# Tuning a nanobody against a multiubiquitin domain-containing protein

The target is a multiubiquitin domain-containing protein from an unclassified Mesorhizobium, or possibly one domain of it. The site spans strands and loops, mixing hydrophobic side chains with acidic ones.

Target sequence: MSDNEHGDKHDDKHDDNFEFYIDGTLYTTDQHHLTGLQIKTIGQVQGNFLLYEEAEGDKPDMAVSDGQTVTFNRGHVRHFFSVPPATFGWN

Starting nanobody: QVQLQESGGGLVQAGGSLRLSCAASGSLSSDYYMGWYRQAPGKQREFVAISRNGRNPSAGSVKGRFTISRDNAKNTVYLQMNSLEPEDTAVYYCNVYQNGESYWGQGTQVTVSA

Every structure and binding verdict here comes from computation rather than experiment. Numbering is sequential along each chain and follows no antibody scheme. Each mutant is made from, and compared with, the current lead: the best binder so far, initially the starting nanobody.

## Y97W

Problem: Binder Tyr97, in CDR3, hydrogen-bonds to target Gln46 and rests against Phe49 and Pro84. How does predicted affinity change with Y97W?

Solution: It holds about steady, so the lead stays. Tryptophan keeps both packing contacts without the hydrogen bond, suggesting that this bond contributes little.

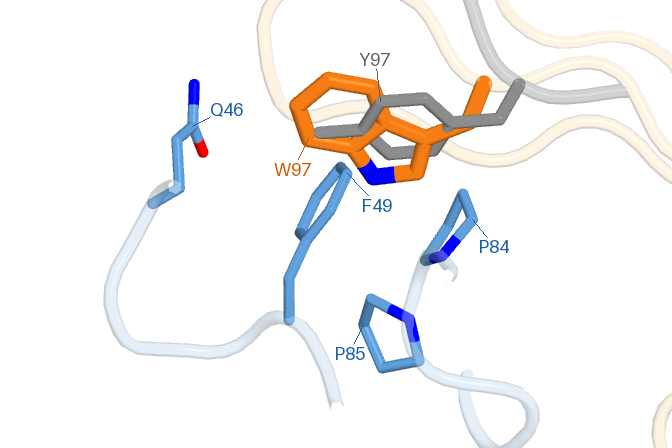
Y97W beside target Gln46, Phe49 and Pro84, with the old side chain gray, the new one orange and target residues blue. Only one of the repeated predictions is pictured each time, with dashes for its possible hydrogen bonds; some don't hold up in repeat predictions, and the text doesn't count them.

## P57L, S58A, Y97T and G100R

Problem: In the binder's CDR2, Pro57 contacts target Phe81, and Ser58 grazes target Asp61 and Phe81. In CDR3, Tyr97 meets target Gln46, Phe49 and Pro84, while Gly100 has no steady partner. Is a mutant combining P57L, S58A, Y97T and G100R predicted to be stronger, weaker or unchanged?

Solution: Stronger, by prediction, and it becomes the lead. Leu57 reaches target Tyr52, Asp61 and Phe81, while Ala58 only brushes Asp61. Thr97 sits against target Pro84 and Phe88, and Arg100 hydrogen-bonds to target Gln46. Binder Tyr33 also gains bonds to target Ser82. No single replacement can take the credit.

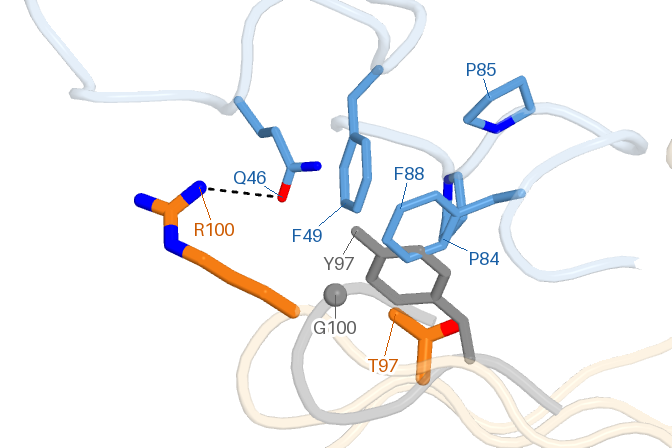
Y97T and G100R beside target Gln46, Phe49, Pro84 and Phe88.

## R55V

Problem: Binder Arg55, in CDR2, forms a salt bridge with target Glu54, hydrogen-bonds to His79 and touches Phe81. Is R55V expected to increase affinity?

Solution: Yes, an increase is expected, and Val55 is carried forward. It lies against target Asp23 and Phe81. A compact nonpolar group may suit this spot better than flexible arginine, whose polar contacts come at the cost of shedding water.

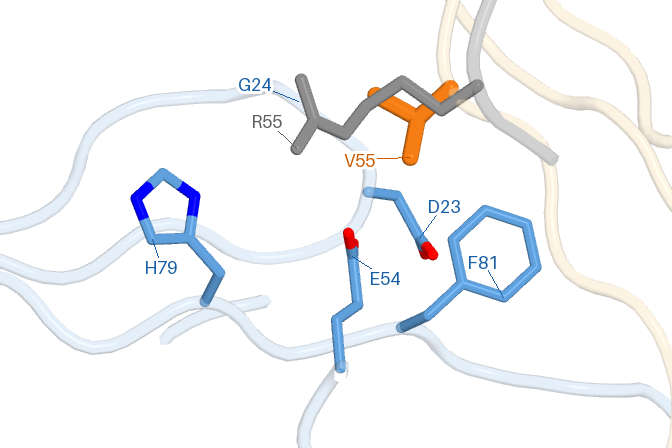
R55V beside target Asp23, Glu54, His79 and Phe81.

## S102I

Problem: Binder Ser102, in CDR3, touches target Phe88 and hydrogen-bonds to its backbone. Does S102I make a better predicted binder?

Solution: No, a far worse one, and the lead stays. The mutant cannot be placed reliably on the target. Isoleucine removes the hydroxyl and adds bulk, probably spoiling a close approach to the backbone.

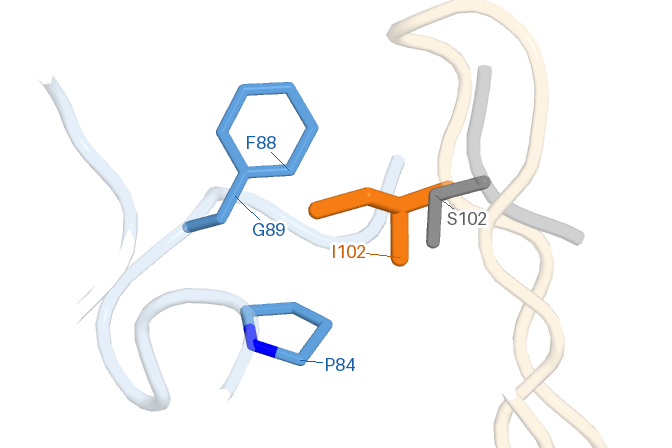
S102I beside target Pro84, Phe88 and Gly89.

## N53Q

Problem: Binder Asn53, in CDR2, hydrogen-bonds to target Thr25 and the backbone of Asp23. What does N53Q do to predicted affinity?

Solution: It reduces it sharply, so Asn53 stays. Glutamine makes neither bond and only skims target Asp23. Its extra methylene likely carries the amide out of position.

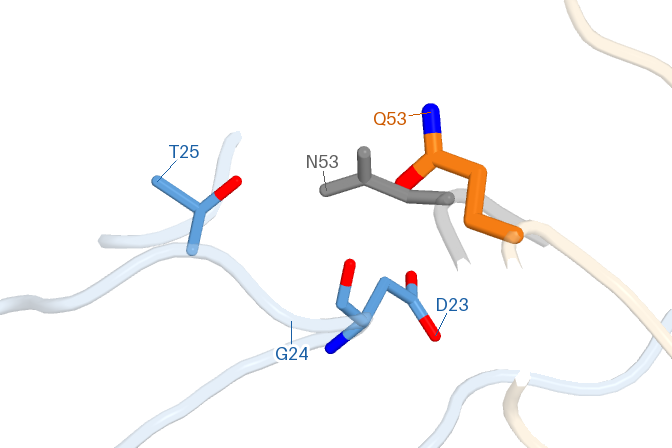
N53Q beside target Asp23, Gly24 and Thr25.

## Y33F

Problem: Binder Tyr33, in CDR1, hydrogen-bonds to target Asp23 and Ser82 and leans on Phe49 and Pro84. What happens if we go with Y33F?

Solution: Predicted binding gets weaker, so Tyr33 stays. Phenylalanine preserves the packing but loses both bonds, which points to a useful role for the hydroxyl.

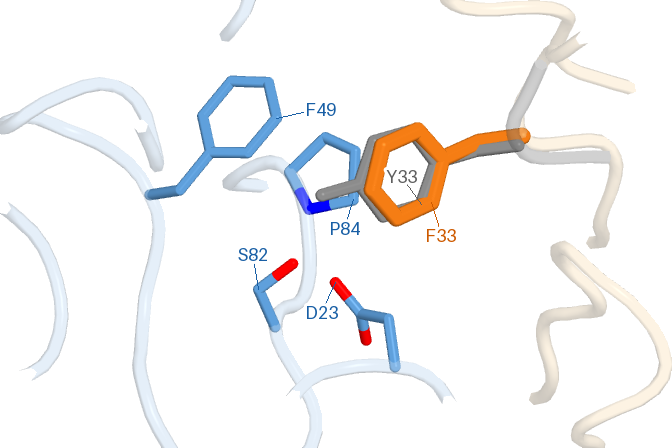
Y33F beside target Asp23, Phe49, Ser82 and Pro84.

## L57S

Problem: Binder Leu57 contacts target Tyr52, Asp61 and Phe81. How does predicted affinity change with L57S?

Solution: It rises, and this mutant becomes the lead. Serine keeps only the contact with target Phe81, so the contacts do not explain the gain. A small polar group may be easier to accommodate near the target's acidic Asp61.

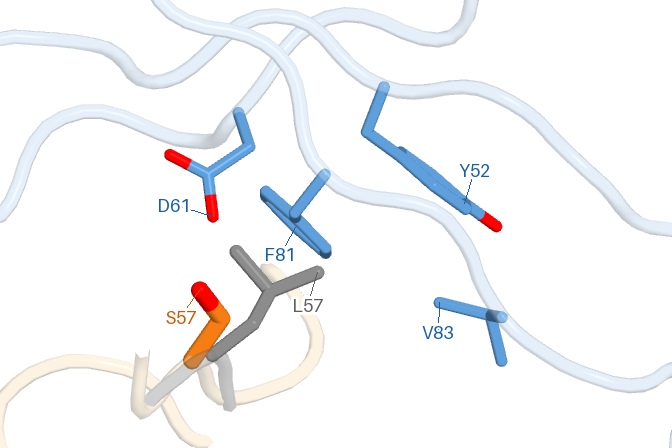
L57S beside target Tyr52, Asp61 and Phe81.

## R52A, N53Y, R100Y and S102N

Problem: Binder Arg52, in CDR2, forms a salt bridge with target Asp23, and Asn53 bonds to target Asp23 and Thr25. Binder Arg100 and Ser102 meet target Gln46 and Phe88, respectively. Where does a mutant with R52A, N53Y, R100Y and S102N belong: stronger, weaker or unchanged?

Solution: It is predicted to be far weaker and is dropped. No dependable binding arrangement emerges. Several polar contacts are probably disrupted together, so blame cannot be apportioned.

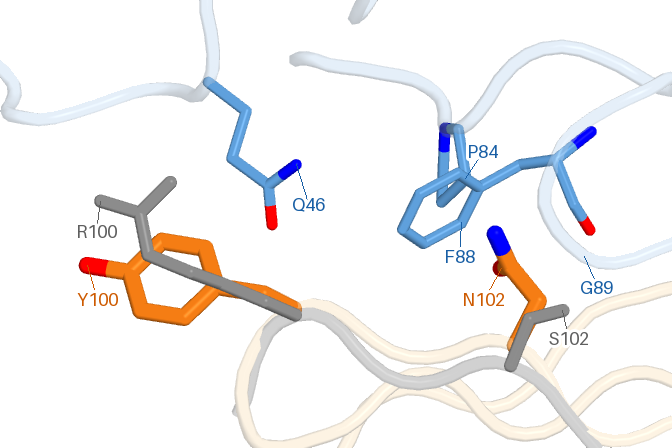
R100Y and S102N, laid onto the earlier design's pose, beside target Gln46 and Phe88.

## R52N

Problem: Binder Arg52 lies against target Asp23 and pairs with its charge. Is R52N expected to increase affinity?

Solution: No, a large decrease is expected, and Arg52 stays. Asparagine hydrogen-bonds to target Asp23, but a neutral amide seems a poor substitute for the salt bridge.

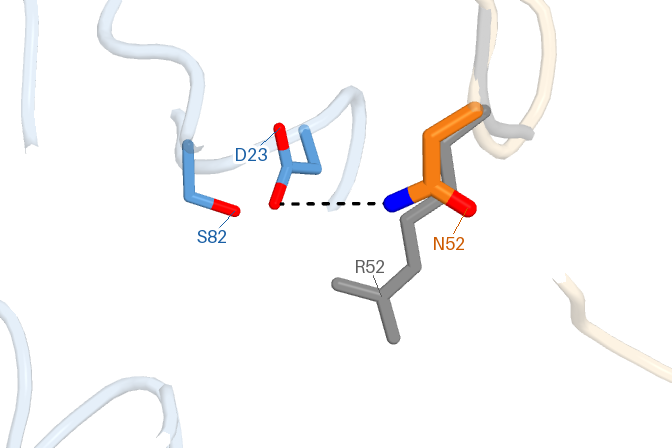
R52N beside target Asp23 and Ser82.

## Y33D, I50V, T97S and S102G

Problem: Binder Tyr33, Ile50 (in CDR2) and Thr97 all touch target Pro84, and between them Phe49, Phe81, Ser82 and Phe88. Binder Ser102 bonds to the target's Phe88 backbone. Do Y33D, I50V, T97S and S102G together make a better predicted binder?

Solution: No, a far worse one, and none is kept. The modelled complex is too uncertain to read. Shrinking four side chains plausibly strips away packing and hydrogen bonds, though their separate effects are unknown.

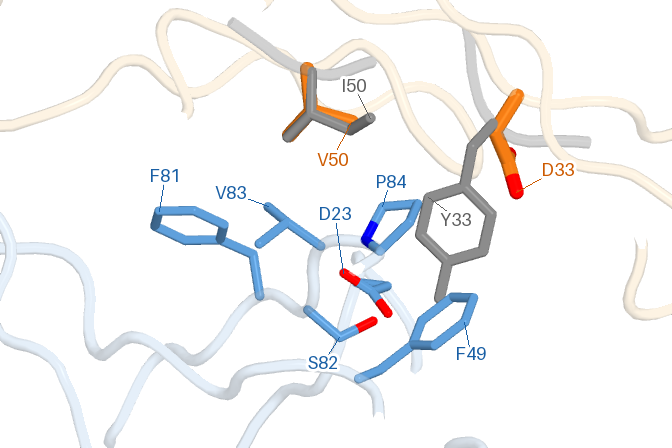
I50V and Y33D beside target Phe49, Phe81, Ser82 and Pro84.

## T97K

Problem: Binder Thr97 nestles among target Phe49, Pro84 and Phe88. What does T97K do to predicted affinity?

Solution: It reduces it greatly, and the lead stays. No reliable placement is found. Lysine's charge is probably costly to bury among these nonpolar rings.

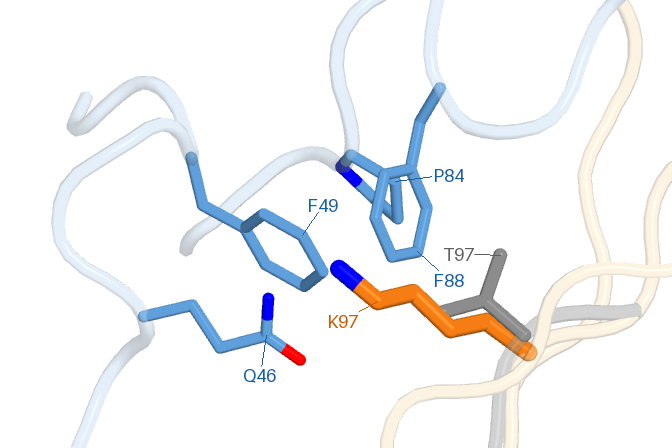
T97K, laid onto the earlier design's pose, beside target Phe49, Pro84 and Phe88.

## V55N

Problem: In the current lead, Val55 touches target Asp23. What happens if we go with V55N?

Solution: Predicted binding gets much weaker, so Val55 stays. Asparagine touches target Asp23 and Gly24, but binder Asn53 and Lys63 each lose a bond to the target's backbone. The new amide may unsettle the loop's fit.

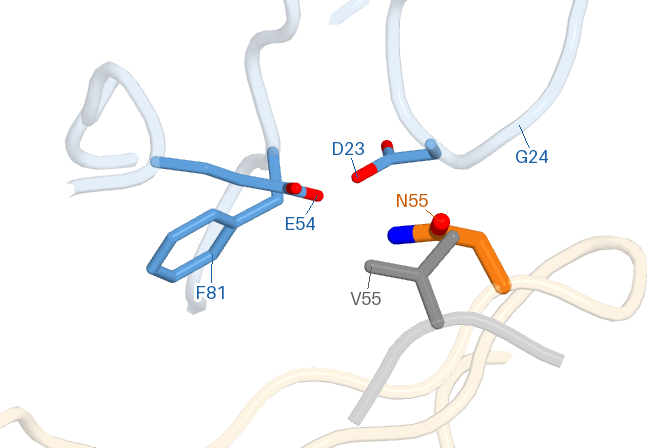
V55N beside target Asp23, Gly24 and Phe81.

## R52D

Problem: Binder Arg52 makes its salt bridge with target Asp23. How does predicted affinity change with R52D?

Solution: It falls steeply, and the lead stays. The mutant has no trustworthy docked arrangement. Reversing the charge likely turns attraction into repulsion.

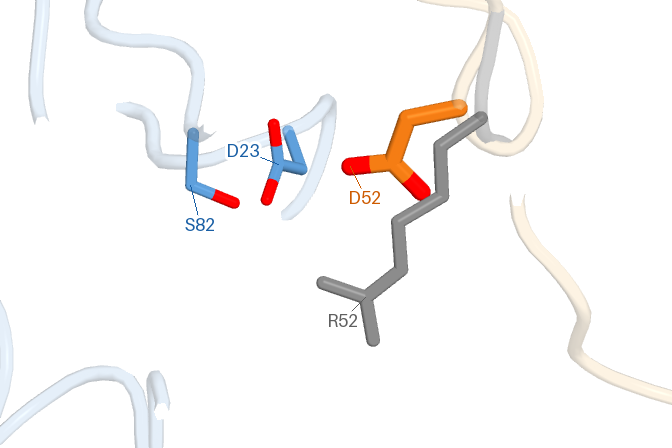
R52D, laid onto the earlier design's pose, beside target Asp23 and Ser82.

## S102T

Problem: Binder Ser102 rests on target Phe88 and bonds to its backbone. Is the S102T mutant predicted to be stronger, weaker or unchanged?

Solution: Far weaker, by prediction, so Ser102 stays. Threonine still touches target Phe88 but loses the bond, and binder Tyr33 loses its bond to target Ser82. Even one added methyl group appears to misalign the hydroxyl.

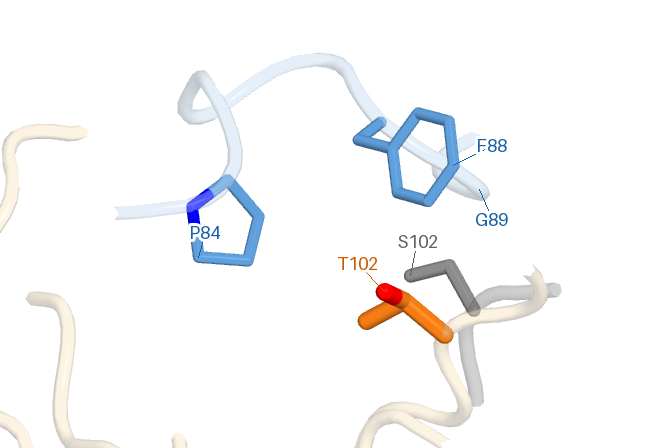
S102T beside target Pro84, Phe88 and Gly89.

## S102L

Problem: Binder Ser102 offers a small polar side chain to the target's Phe88 backbone. Does S102L make a better predicted binder?

Solution: No, a far worse one, and it is dropped. Its position on the target is unresolved. Together with isoleucine and threonine, leucine suggests that both small size and the hydrogen bond matter here.

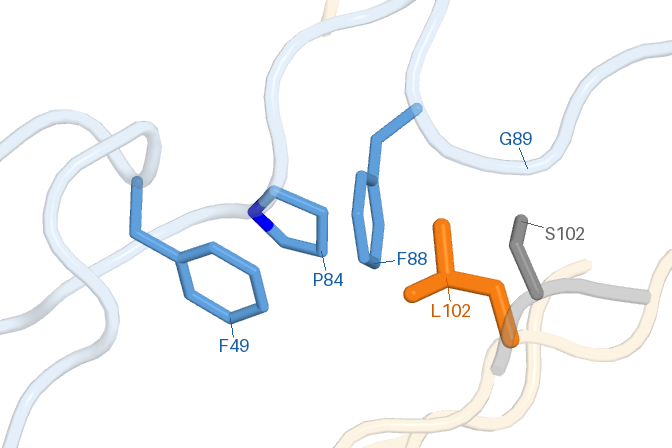
S102L beside target Phe49, Pro84 and Phe88.

## T97I

Problem: Binder Thr97 contacts target Phe49, Pro84 and Phe88. What does T97I do to predicted affinity?

Solution: It reduces it sharply, so Thr97 stays. Isoleucine keeps all three partners, while binder Ile50 loses touch with target Phe81. The contacts do not explain so large a drop, and bulk alone is doubtful, since tryptophan matches tyrosine here in the starting design.

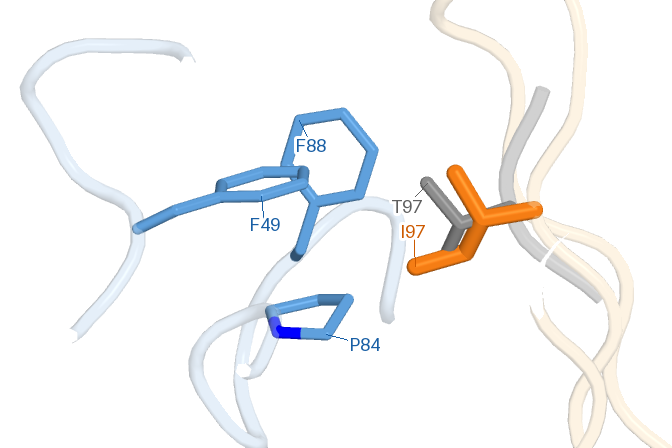
T97I beside target Phe49, Pro84 and Phe88.

## R52Y, V55T, S57T and T97G

Problem: Binder Arg52 and Val55 meet target Asp23, Ser57 touches target Phe81, and Thr97 touches target Phe49, Pro84 and Phe88. Are R52Y, V55T, S57T and T97G together expected to increase affinity?

Solution: No, a large decrease is expected, and the lead stays. No convincing complex emerges. Losing the salt bridge and threonine's packing may both contribute, but this mutant isolates neither.

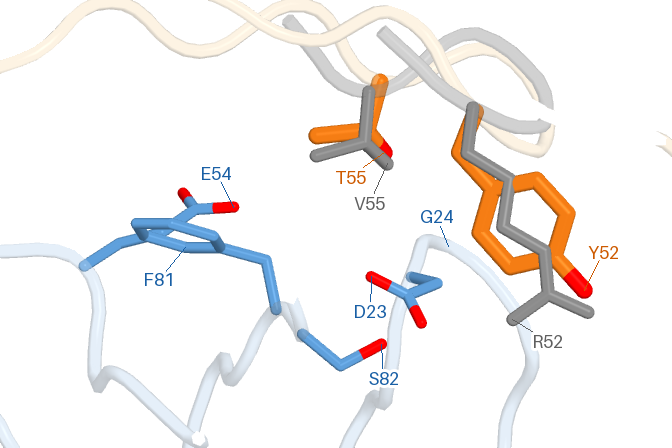
V55T and R52Y beside target Asp23, Gly24 and Phe81.

## Y33W

Problem: Binder Tyr33 lies against target Phe49 and Pro84 and hydrogen-bonds to Ser82. What happens if we go with Y33W?

Solution: Predicted binding is roughly unchanged, and the lead stays. Tryptophan keeps the packing and bonds to both the side chain and backbone of target Ser82. Unlike phenylalanine, it pairs a ring with a hydrogen-bond donor, which may be why it is tolerated.

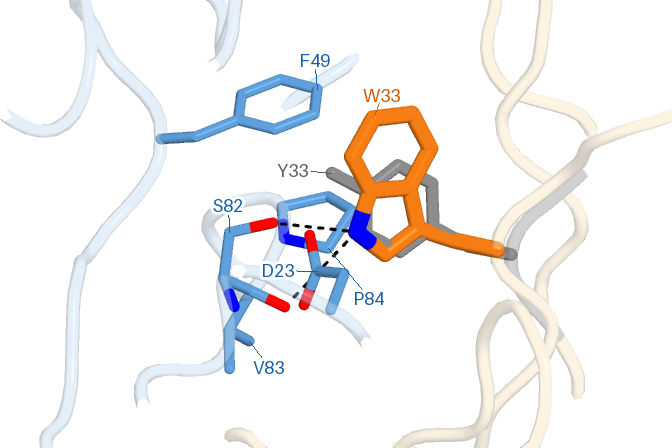
Y33W beside target Phe49, Ser82 and Pro84.

## The resulting design

The best design overall carries R55V, P57S (by way of leucine), S58A, Y97T and G100R. It is predicted to bind far better than the starting nanobody, and its interface is modelled with confidence.

Final sequence: QVQLQESGGGLVQAGGSLRLSCAASGSLSSDYYMGWYRQAPGKQREFVAISRNGVNSAAGSVKGRFTISRDNAKNTVYLQMNSLEPEDTAVYYCNVTQNRESYWGQGTQVTVSA

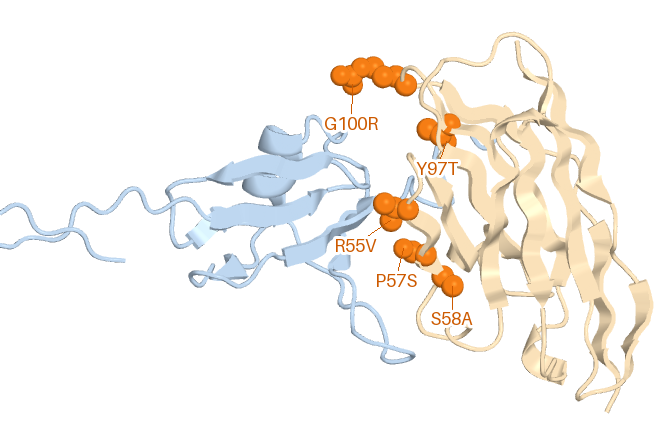
The final complex, with the target pale blue, the binder pale orange and side chains that differ from the start as orange spheres.

## What this target wants from a binder

The predictions favor covering the target's Phe49, Phe81, Pro84 and Phe88 with binder Ile50, Thr97 and an aromatic hydrogen-bond donor, tyrosine or tryptophan, at position 33. Around target Asp23, they favor the binder's positive Arg52, short amide Asn53 and compact, nonpolar Val55. Serine is preferred to leucine at binder position 57, and to every alternative tried at 102, where it bonds to the target's backbone.

The binder's framework also contributes, although no mutant tests it. Tyr37, Arg45, Phe47, Tyr93 and Trp104 line the target's stretch from Val83 to Trp90, and binder Lys63 holds the target loop containing Asp61.

The predictions argue against removing or reversing the charge at binder position 52, lengthening 53, placing asparagine at 55, enlarging 102, dropping the donor at 33, or putting lysine or isoleucine at 97.